Researcher: The target is the thylakoid-associated single-stranded DNA-binding protein slr1034, from Synechococcales: MNSFVLMATVIREPELRFTKENQTPVCEFLVEFPGMRDDSPKESLKVVGWGNLANTIKETYHPGDRLIIEGRLGMNMIERQEGFKEKRAELTASRISLVDSGNGINPGELSSPPEPEAVDLSNTDDIPF

The starting design is a 78-residue minibinder: GERFYILRFAVRSLSQLRRAIRRADRIIRKNGIPEDRFALFVYREDDPGYLSEEEFRELVRILRGPSIRNFFYFRLDQ

Folding the sequences together gives this model.
């Protein structure tokens, strides 16, 4: 199981629905975060909440909100065309916290591609606090 | 010109996670890096589970500051 924590901005109003068999609440919404390369568009991800969390999401979060979301990242089969199925990533949320309400962030225009910088802290226990 | 900055850390404990976040915050502030031009990636290869409630609250507290707006934390099974 892949545990995942993401900071991202809501870009569509959460949609609450109920399963037909058990009337289980399900709330779905789309978030976005910046692409990591100069020429990349913003990336988006579907987030799904179930049960009481679904109700909380529907009542609490709106487009422009910046959230911290913990969940499980998984692949979902979706039907693109008649007889075709495609896997798409989605995040099944377990916990959500609001960071900022109401203001989307416009990334500035990039002038050059970013360069990744990696640091392995498992070997450096003396990093100052 | 604007640049986009990425820092990546591999951590094996919550205390190392806190240190990584604090170090990233110092780098951002010391160098005047705009919040929307910086991403922090942290991963933990040997921890297959969710954060505890206490750990999640602490992470949220740390991230509510204005320094880090793009944060990704991966906890992967081996």

How does it sit?

Modeller: None of these binders has been made or tested, so all structures and binding effects are predictions. The binder's third strand pairs with a target strand, with F71, Y73 and R75 making backbone hydrogen bonds to target M7, V5 and S3. Its second helix lays F56, V60 and L63 over target I68, while R64 hydrogen-bonds to target S97 and the backbone of L98.

Researcher: What do the binder substitutions F4→Y, I6→R and Q16→G do to the interaction?

Modeller: Nothing notable; the predicted interaction holds, and the starting design stays. On the first strand, I6 only grazes target M36, whereas the longer R6 hydrogen-bonds to the target backbone from G35 to R37 and forms a salt bridge with D38. Loop residue Y4 keeps target P34 but loses M36, and position 16 makes no steady contact. Gains and losses may cancel.

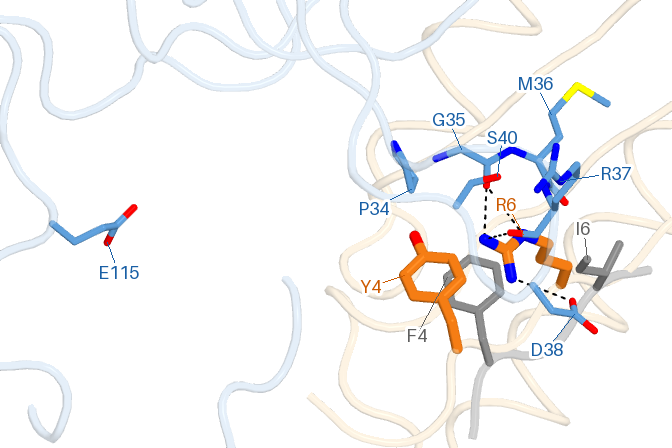
I6→R and F4→Y near target P34 to D38, with old side chains gray, new ones orange and target residues blue. The close-ups each come from a single predicted structure, whose polar contacts are dashed; the text follows the consensus of the predictions, so the two can differ.

Researcher: Is the mutant with L51→I, L59→M and F71→Q neutral for binding?

Modeller: No, it is predicted to be very detrimental, with no reliable pose. Loop residue L51 bonds through its backbone to target E70 and R95, and L59 brushes target V5. Glutamine could keep F71's backbone pairing, so the loss of the hydrophobic ring is one possible cause.

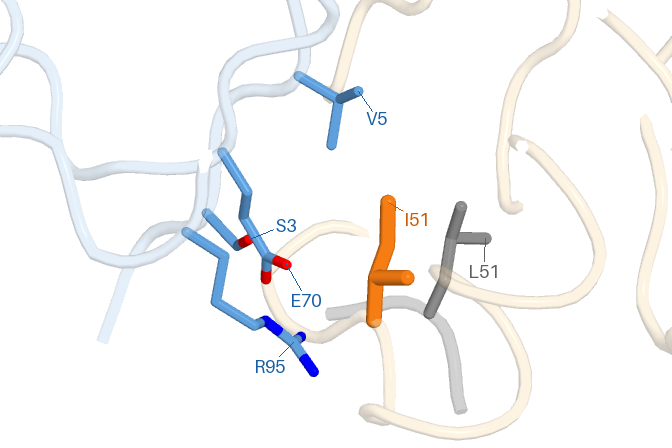
L51→I beside target S3, V5, E70 and R95.

Researcher: Do R19→Y, R64→K and F71→Y impair binding?

Modeller: Yes, predicted binding is impaired, and the pose is uncertain. R19 has little contact to lose. Lysine lacks the forked group with which R64 may bridge target S97 and L98, and tyrosine adds a polar hydroxyl to the pairing strand.

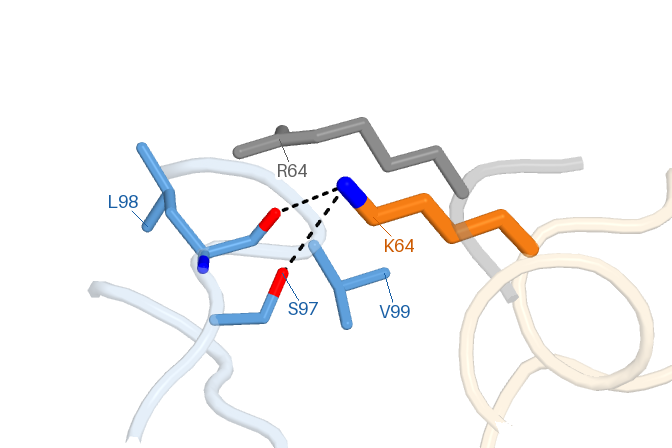
R64→K beside target S97, L98 and V99.

Researcher: Are R23→F, L51→E, Y73→D and R75→Q likely to make the binder stickier?

Modeller: No, it is expected to be far less sticky. Originally, R23 in the first helix rests against target I127, and Y73 against target V5. The new contacts are unknown, but aspartate favors strands poorly and would put a charge beside that valine.

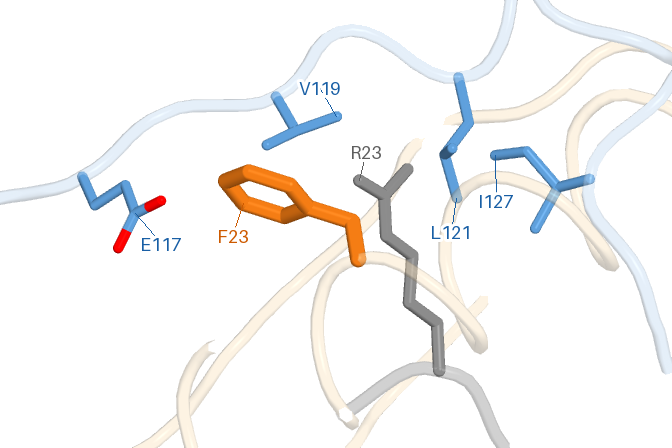
R23→F with target E117, V119, L121 and I127.

Researcher: What do E2→D, R3→W, A10→G and L63→M do to the interaction?

Modeller: They loosen it greatly in the prediction, leaving no dependable pose. Of the original residues, only L63 steadily touches the target, at M7 and I68. Flexible methionine may fit there less well, or glycine may destabilize the binder's first strand.

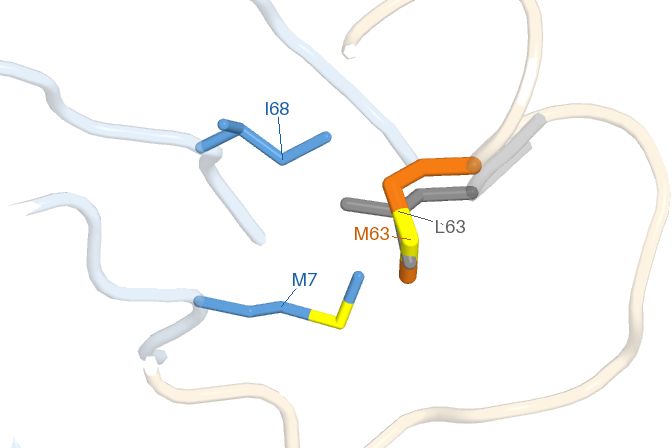
L63→M with target M7 and I68.

Researcher: Are E2→K, R3→Y, D36→Y and L51→V neutral changes?

Modeller: No, together they are computed to be highly detrimental, and the binder cannot be placed reliably. All lie in loops, where only L51 has steady contacts. Valine branches close to the backbone and might disturb its bonds to target E70 and R95.

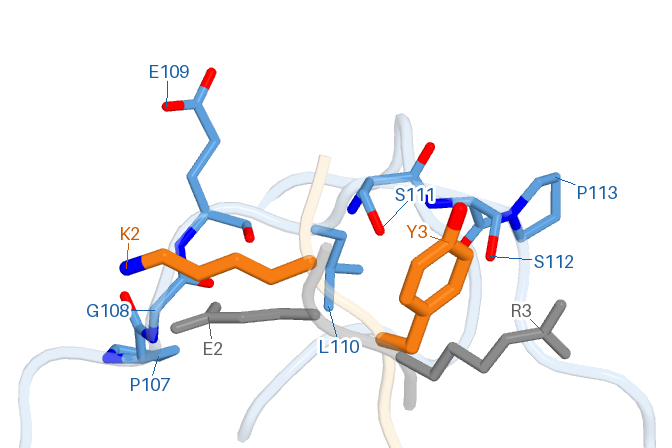
E2→K and R3→Y with target P107 to P113.

Researcher: Does the mutant with F4→Y, A10→R and R75→V have impaired binding?

Modeller: No, predicted binding is left intact, though the mutant is not adopted. Y4 keeps target M36 but loses P34, and R10 only skims target I127 and F129. V75 still touches target S3 but loses the backbone bond. In the shifted pose, a new salt bridge from binder E53 to target R95 may compensate.

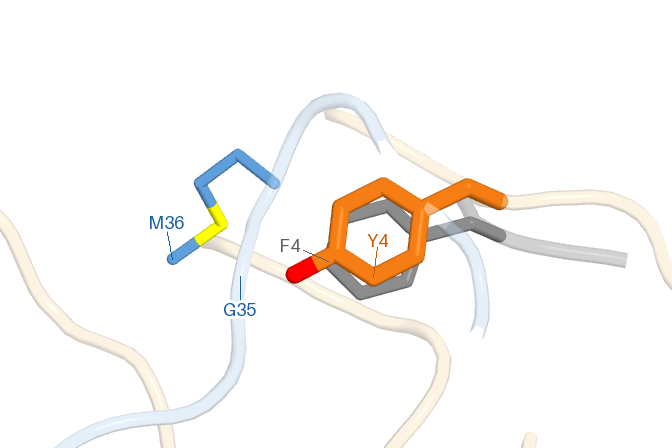
F4→Y with target G35 and M36.

Researcher: Would R64→I, F71→L and Y73→V make the binder stickier?

Modeller: No, it is predicted to be much less sticky, without a trustworthy pose. Isoleucine cannot reproduce R64's side-chain hydrogen bonds, and removing both aromatic rings may leave the pairing strand poorly packed opposite target V5 and M7.

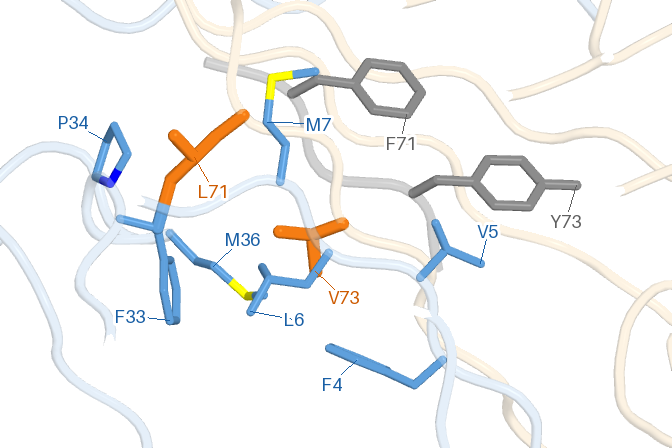
F71→L and Y73→V with target F4 to M7, F33, P34 and M36.

Researcher: How do R19→F, G49→N and R69→M affect the interaction?

Modeller: They loosen the modelled interaction sharply. Loop residue R69 lies against target R66, so removing its charge might have relieved repulsion, while R19 and G49 scarcely meet the target. With the new pose uncertain, the contacts do not explain this result.

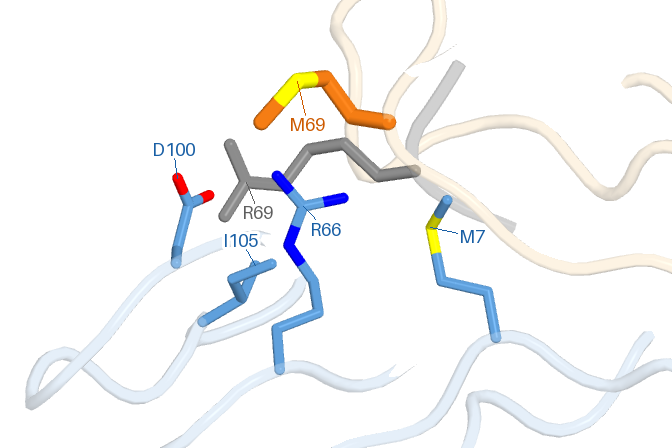
R69→M with target M7, R66, D100 and I105.

Researcher: Is combining E2→Y, R23→G, R64→M and R69→K neutral?

Modeller: No, it is predicted to be strongly detrimental, with no settled placement. Lysine keeps the charge at position 69, but methionine cannot make R64's side-chain hydrogen bonds. Glycine removes the side chain touching target I127 and may weaken the first helix.

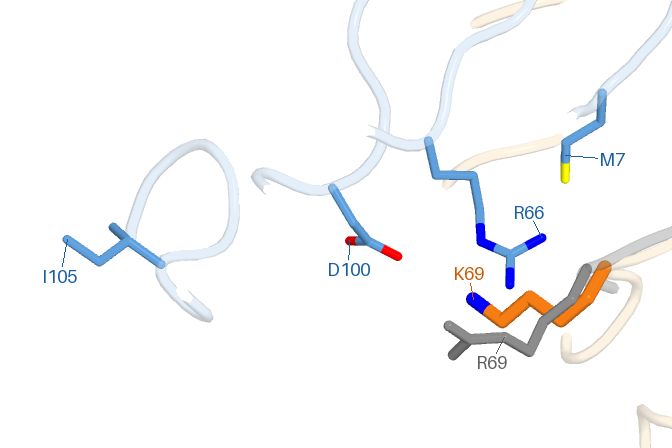
R69→K with target M7, R66, D100 and I105.

Researcher: Do R8→V, R12→L and R64→S impair binding?

Modeller: Yes, severely in the prediction, and the pose is unreliable. R8 and R12 have no steady target partners. Serine is probably too short to replace R64 at target S97 and L98, although that substitution is not isolated here.

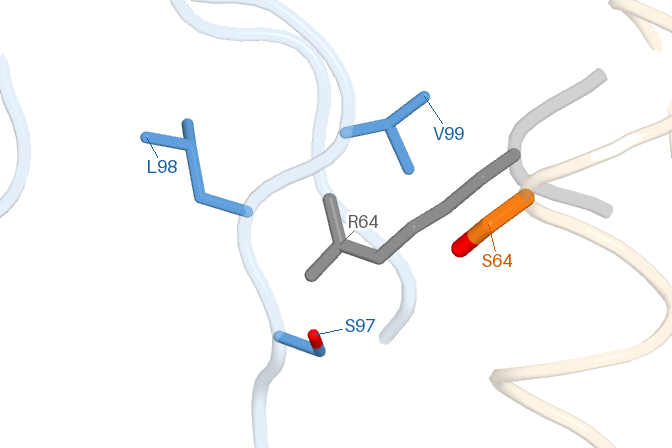
R64→S with target S97, L98 and V99.

Researcher: Are I6→R, E35→P, E53→R and Y73→L likely to make it stickier?

Modeller: Yes, it is predicted to be far stickier, and becomes the best design so far. R6 hydrogen-bonds to the backbone of target G35 and D38, which isoleucine's side chain cannot do. L73 preserves the pairing and packing with target V5, P35 makes no steady contact, and position 53 still only grazes target R95. As the pose shifts, L51 gains packing with target E70 and F56 with target I96, while S52 loses its bond to target R95. I6→R also appears in a neutral mutant, so it cannot simply take the credit.

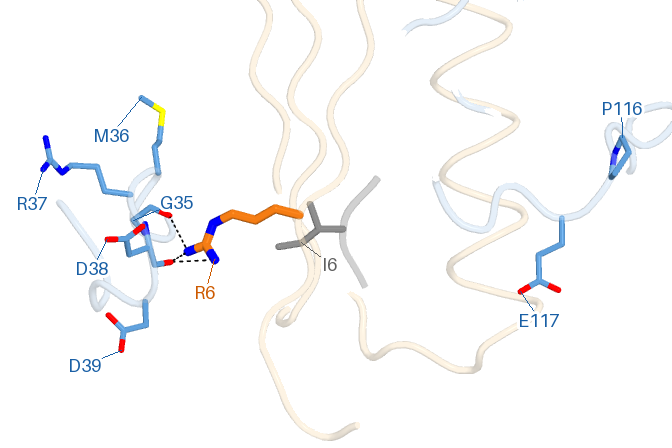
I6→R beside target G35 to D39.

Researcher: On that background, what do R29→E, L59→W and F72→L do?

Modeller: They greatly loosen the predicted interaction. L59 now sits against target V5, but bulky tryptophan hardly touches it. On the third strand, L72 keeps target F4 and L6 but trades F33 for M36. Poorer hydrophobic fit may outweigh R64's new contacts with target V99. Position 29 stays off the interface.

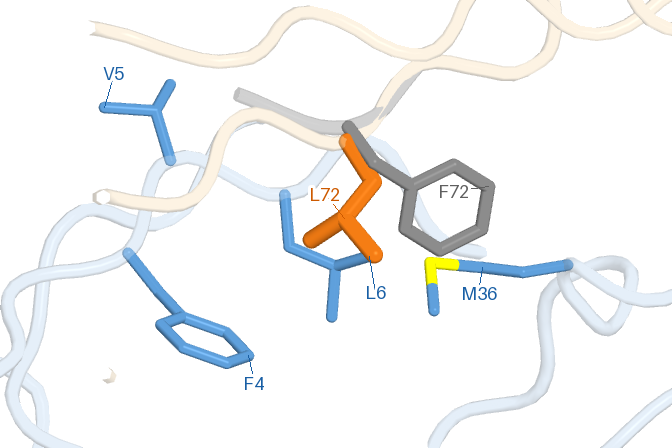
F72→L with target F4, V5, L6 and M36.

Researcher: Are A10→N, R75→V and L76→F neutral for binding?

Modeller: No, they are predicted to be beneficial, and are carried forward. R75 only brushes target N2 and S3 in the preceding design, whereas V75 pairs with both backbones, consistent with valine's preference for strands. F76 adds packing against target M1, and N10 has no steady contact. A better-seated strand end may outweigh the packing that binder Y50 and L51 lose around target E70.

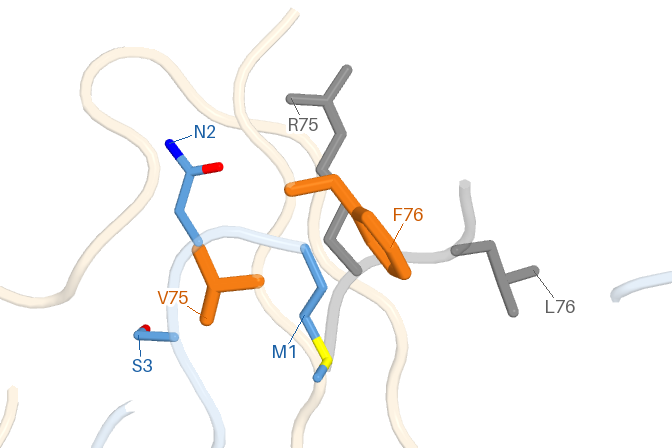
R75→V and L76→F with target M1, N2 and S3.

Researcher: Do R29→V, G32→S, I68→M and F72→I impair binding?

Modeller: Yes, modelled binding is weaker than in the best design so far. I72 retains target F4, L6 and F33, though perhaps less snugly than a ring, and the other substituted positions make little or no contact. Binder R6 loses its bonds to target M36 and D38, while binder R8 takes over the salt bridge. The cause is unclear.

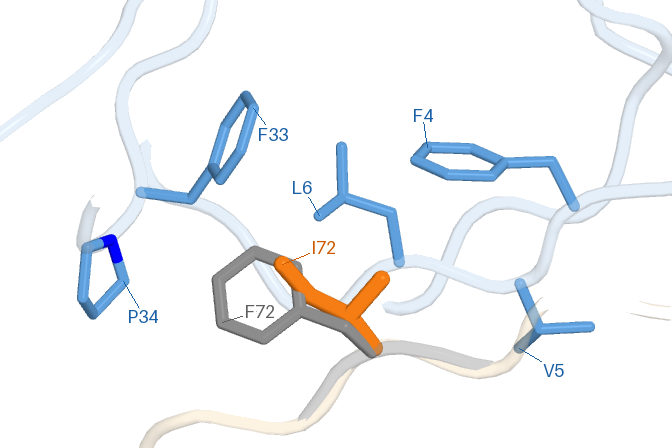
F72→I with target F4, V5, L6, F33 and P34.

Researcher: Would G49→A, P66→T and D77→S make it stickier?

Modeller: Yes, it is expected to be stickier, and this is now the best design so far. These loop residues contact little: A49 skims target M1 to S3, T66 has no steady partner, and S77 gives up D77's hydrogen bond to target N2. The benefit may come from the shifted pose, where F71 gains packing with target V5 and V75 with target S3, despite losing its own bond to target N2.

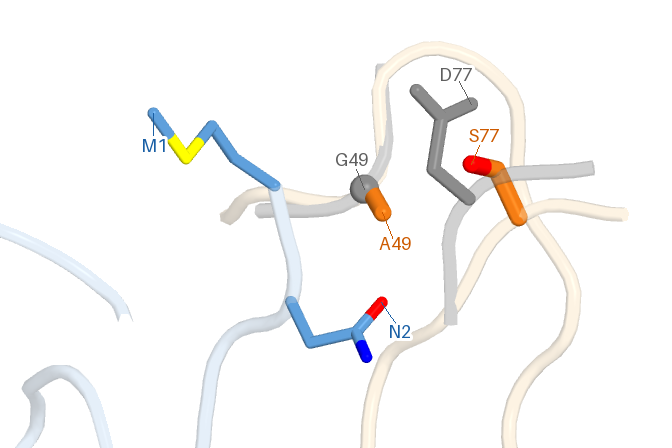
G49→A and D77→S with target M1 and N2.

Researcher: What do L51→I, S52→H, L63→A and L73→A do to the interaction?

Modeller: They are predicted to loosen it greatly. I51 adds packing with target S3, V5 and E70, and position 52 remains marginal. However, A63 hardly reaches target M7 and I68, and A73 keeps its contacts with target V5 using a much smaller side chain. The alanines probably leave the hydrophobic interface underfilled.

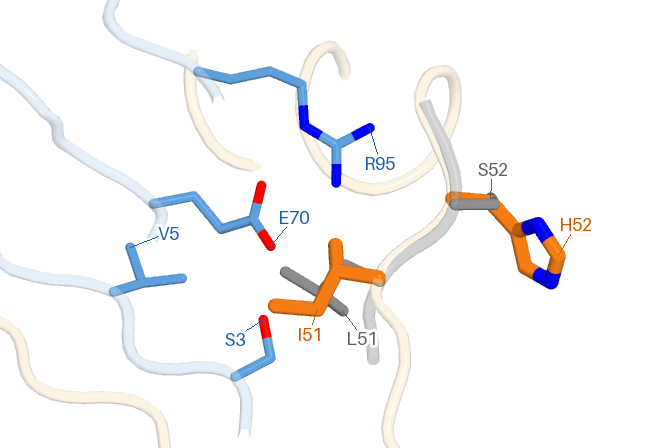
L51→I and S52→H with target S3, V5, E70 and R95.

Researcher: Is the mutant with S52→W, V60→E and V75→S neutral?

Modeller: No, its computed effect is detrimental. E60 gains a hydrogen bond to target S97 but brings a charge against hydrophobic target I68, which may cost more. S75 keeps the backbone bond to target S3 but loses valine's packing, and W52 merely grazes target R95.

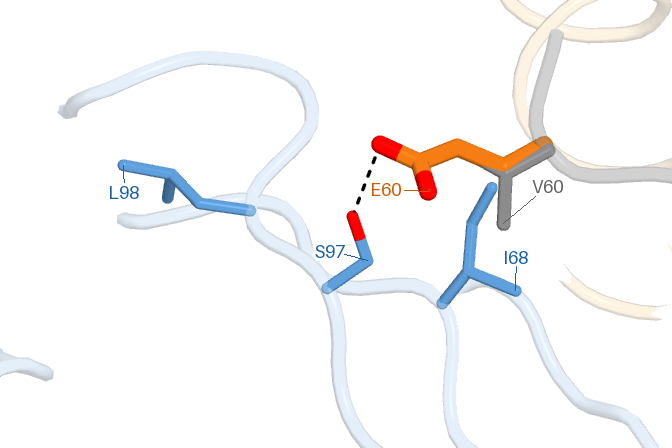
V60→E beside target I68, S97 and L98.

Researcher: Which design is best overall?

Modeller: The one carrying I6→R, A10→N, E35→P, G49→A, E53→R, P66→T, Y73→L, R75→V, L76→F and D77→S. It is predicted to bind far better than the start, with a confidently modelled interface.

Its sequence is: GERFYRLRFNVRSLSQLRRAIRRADRIIRKNGIPPDRFALFVYREDDPAYLSREEFRELVRILRGTSIRNFFLFVFSQ

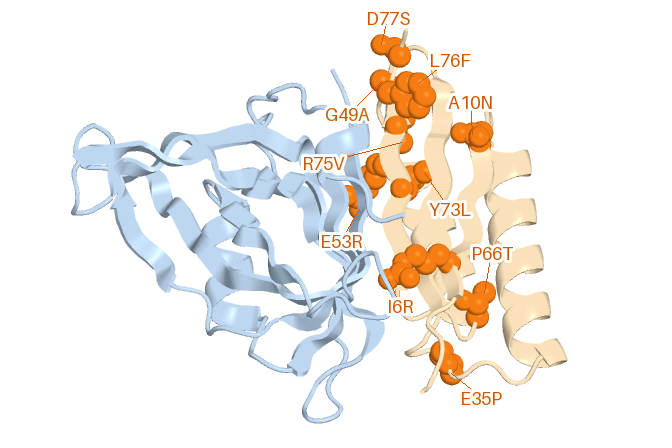
The final complex, with the target pale blue, the binder pale orange and side chains that differ from the start as orange spheres.

Researcher: What does this target want from a binder?

Modeller: The predictions favor a strand that pairs with target S3, V5 and M7 and carries hydrophobic side chains: phenylalanine at binder positions 71, 72 and 74, leucine at 73 and valine at 75. Beside it, they favor a nonpolar helix face, with F56, L59, V60 and L63 covering target V5, M7 and I68. At the edges, long arginines supply hydrogen bonds, R64 to target S97 and L98, and R6 to the target loop from G35 to R37, with a salt bridge to D38.

The substitutions come in groups, so individual effects are inferences. With that limit, the predictions argue against replacing binder R64, F71 or F72, shrinking L63 and L73 to alanine, enlarging L59, or putting acidic side chains at 60 or 73. Every mutant replacing L51 also fares much worse, even when it gains contacts.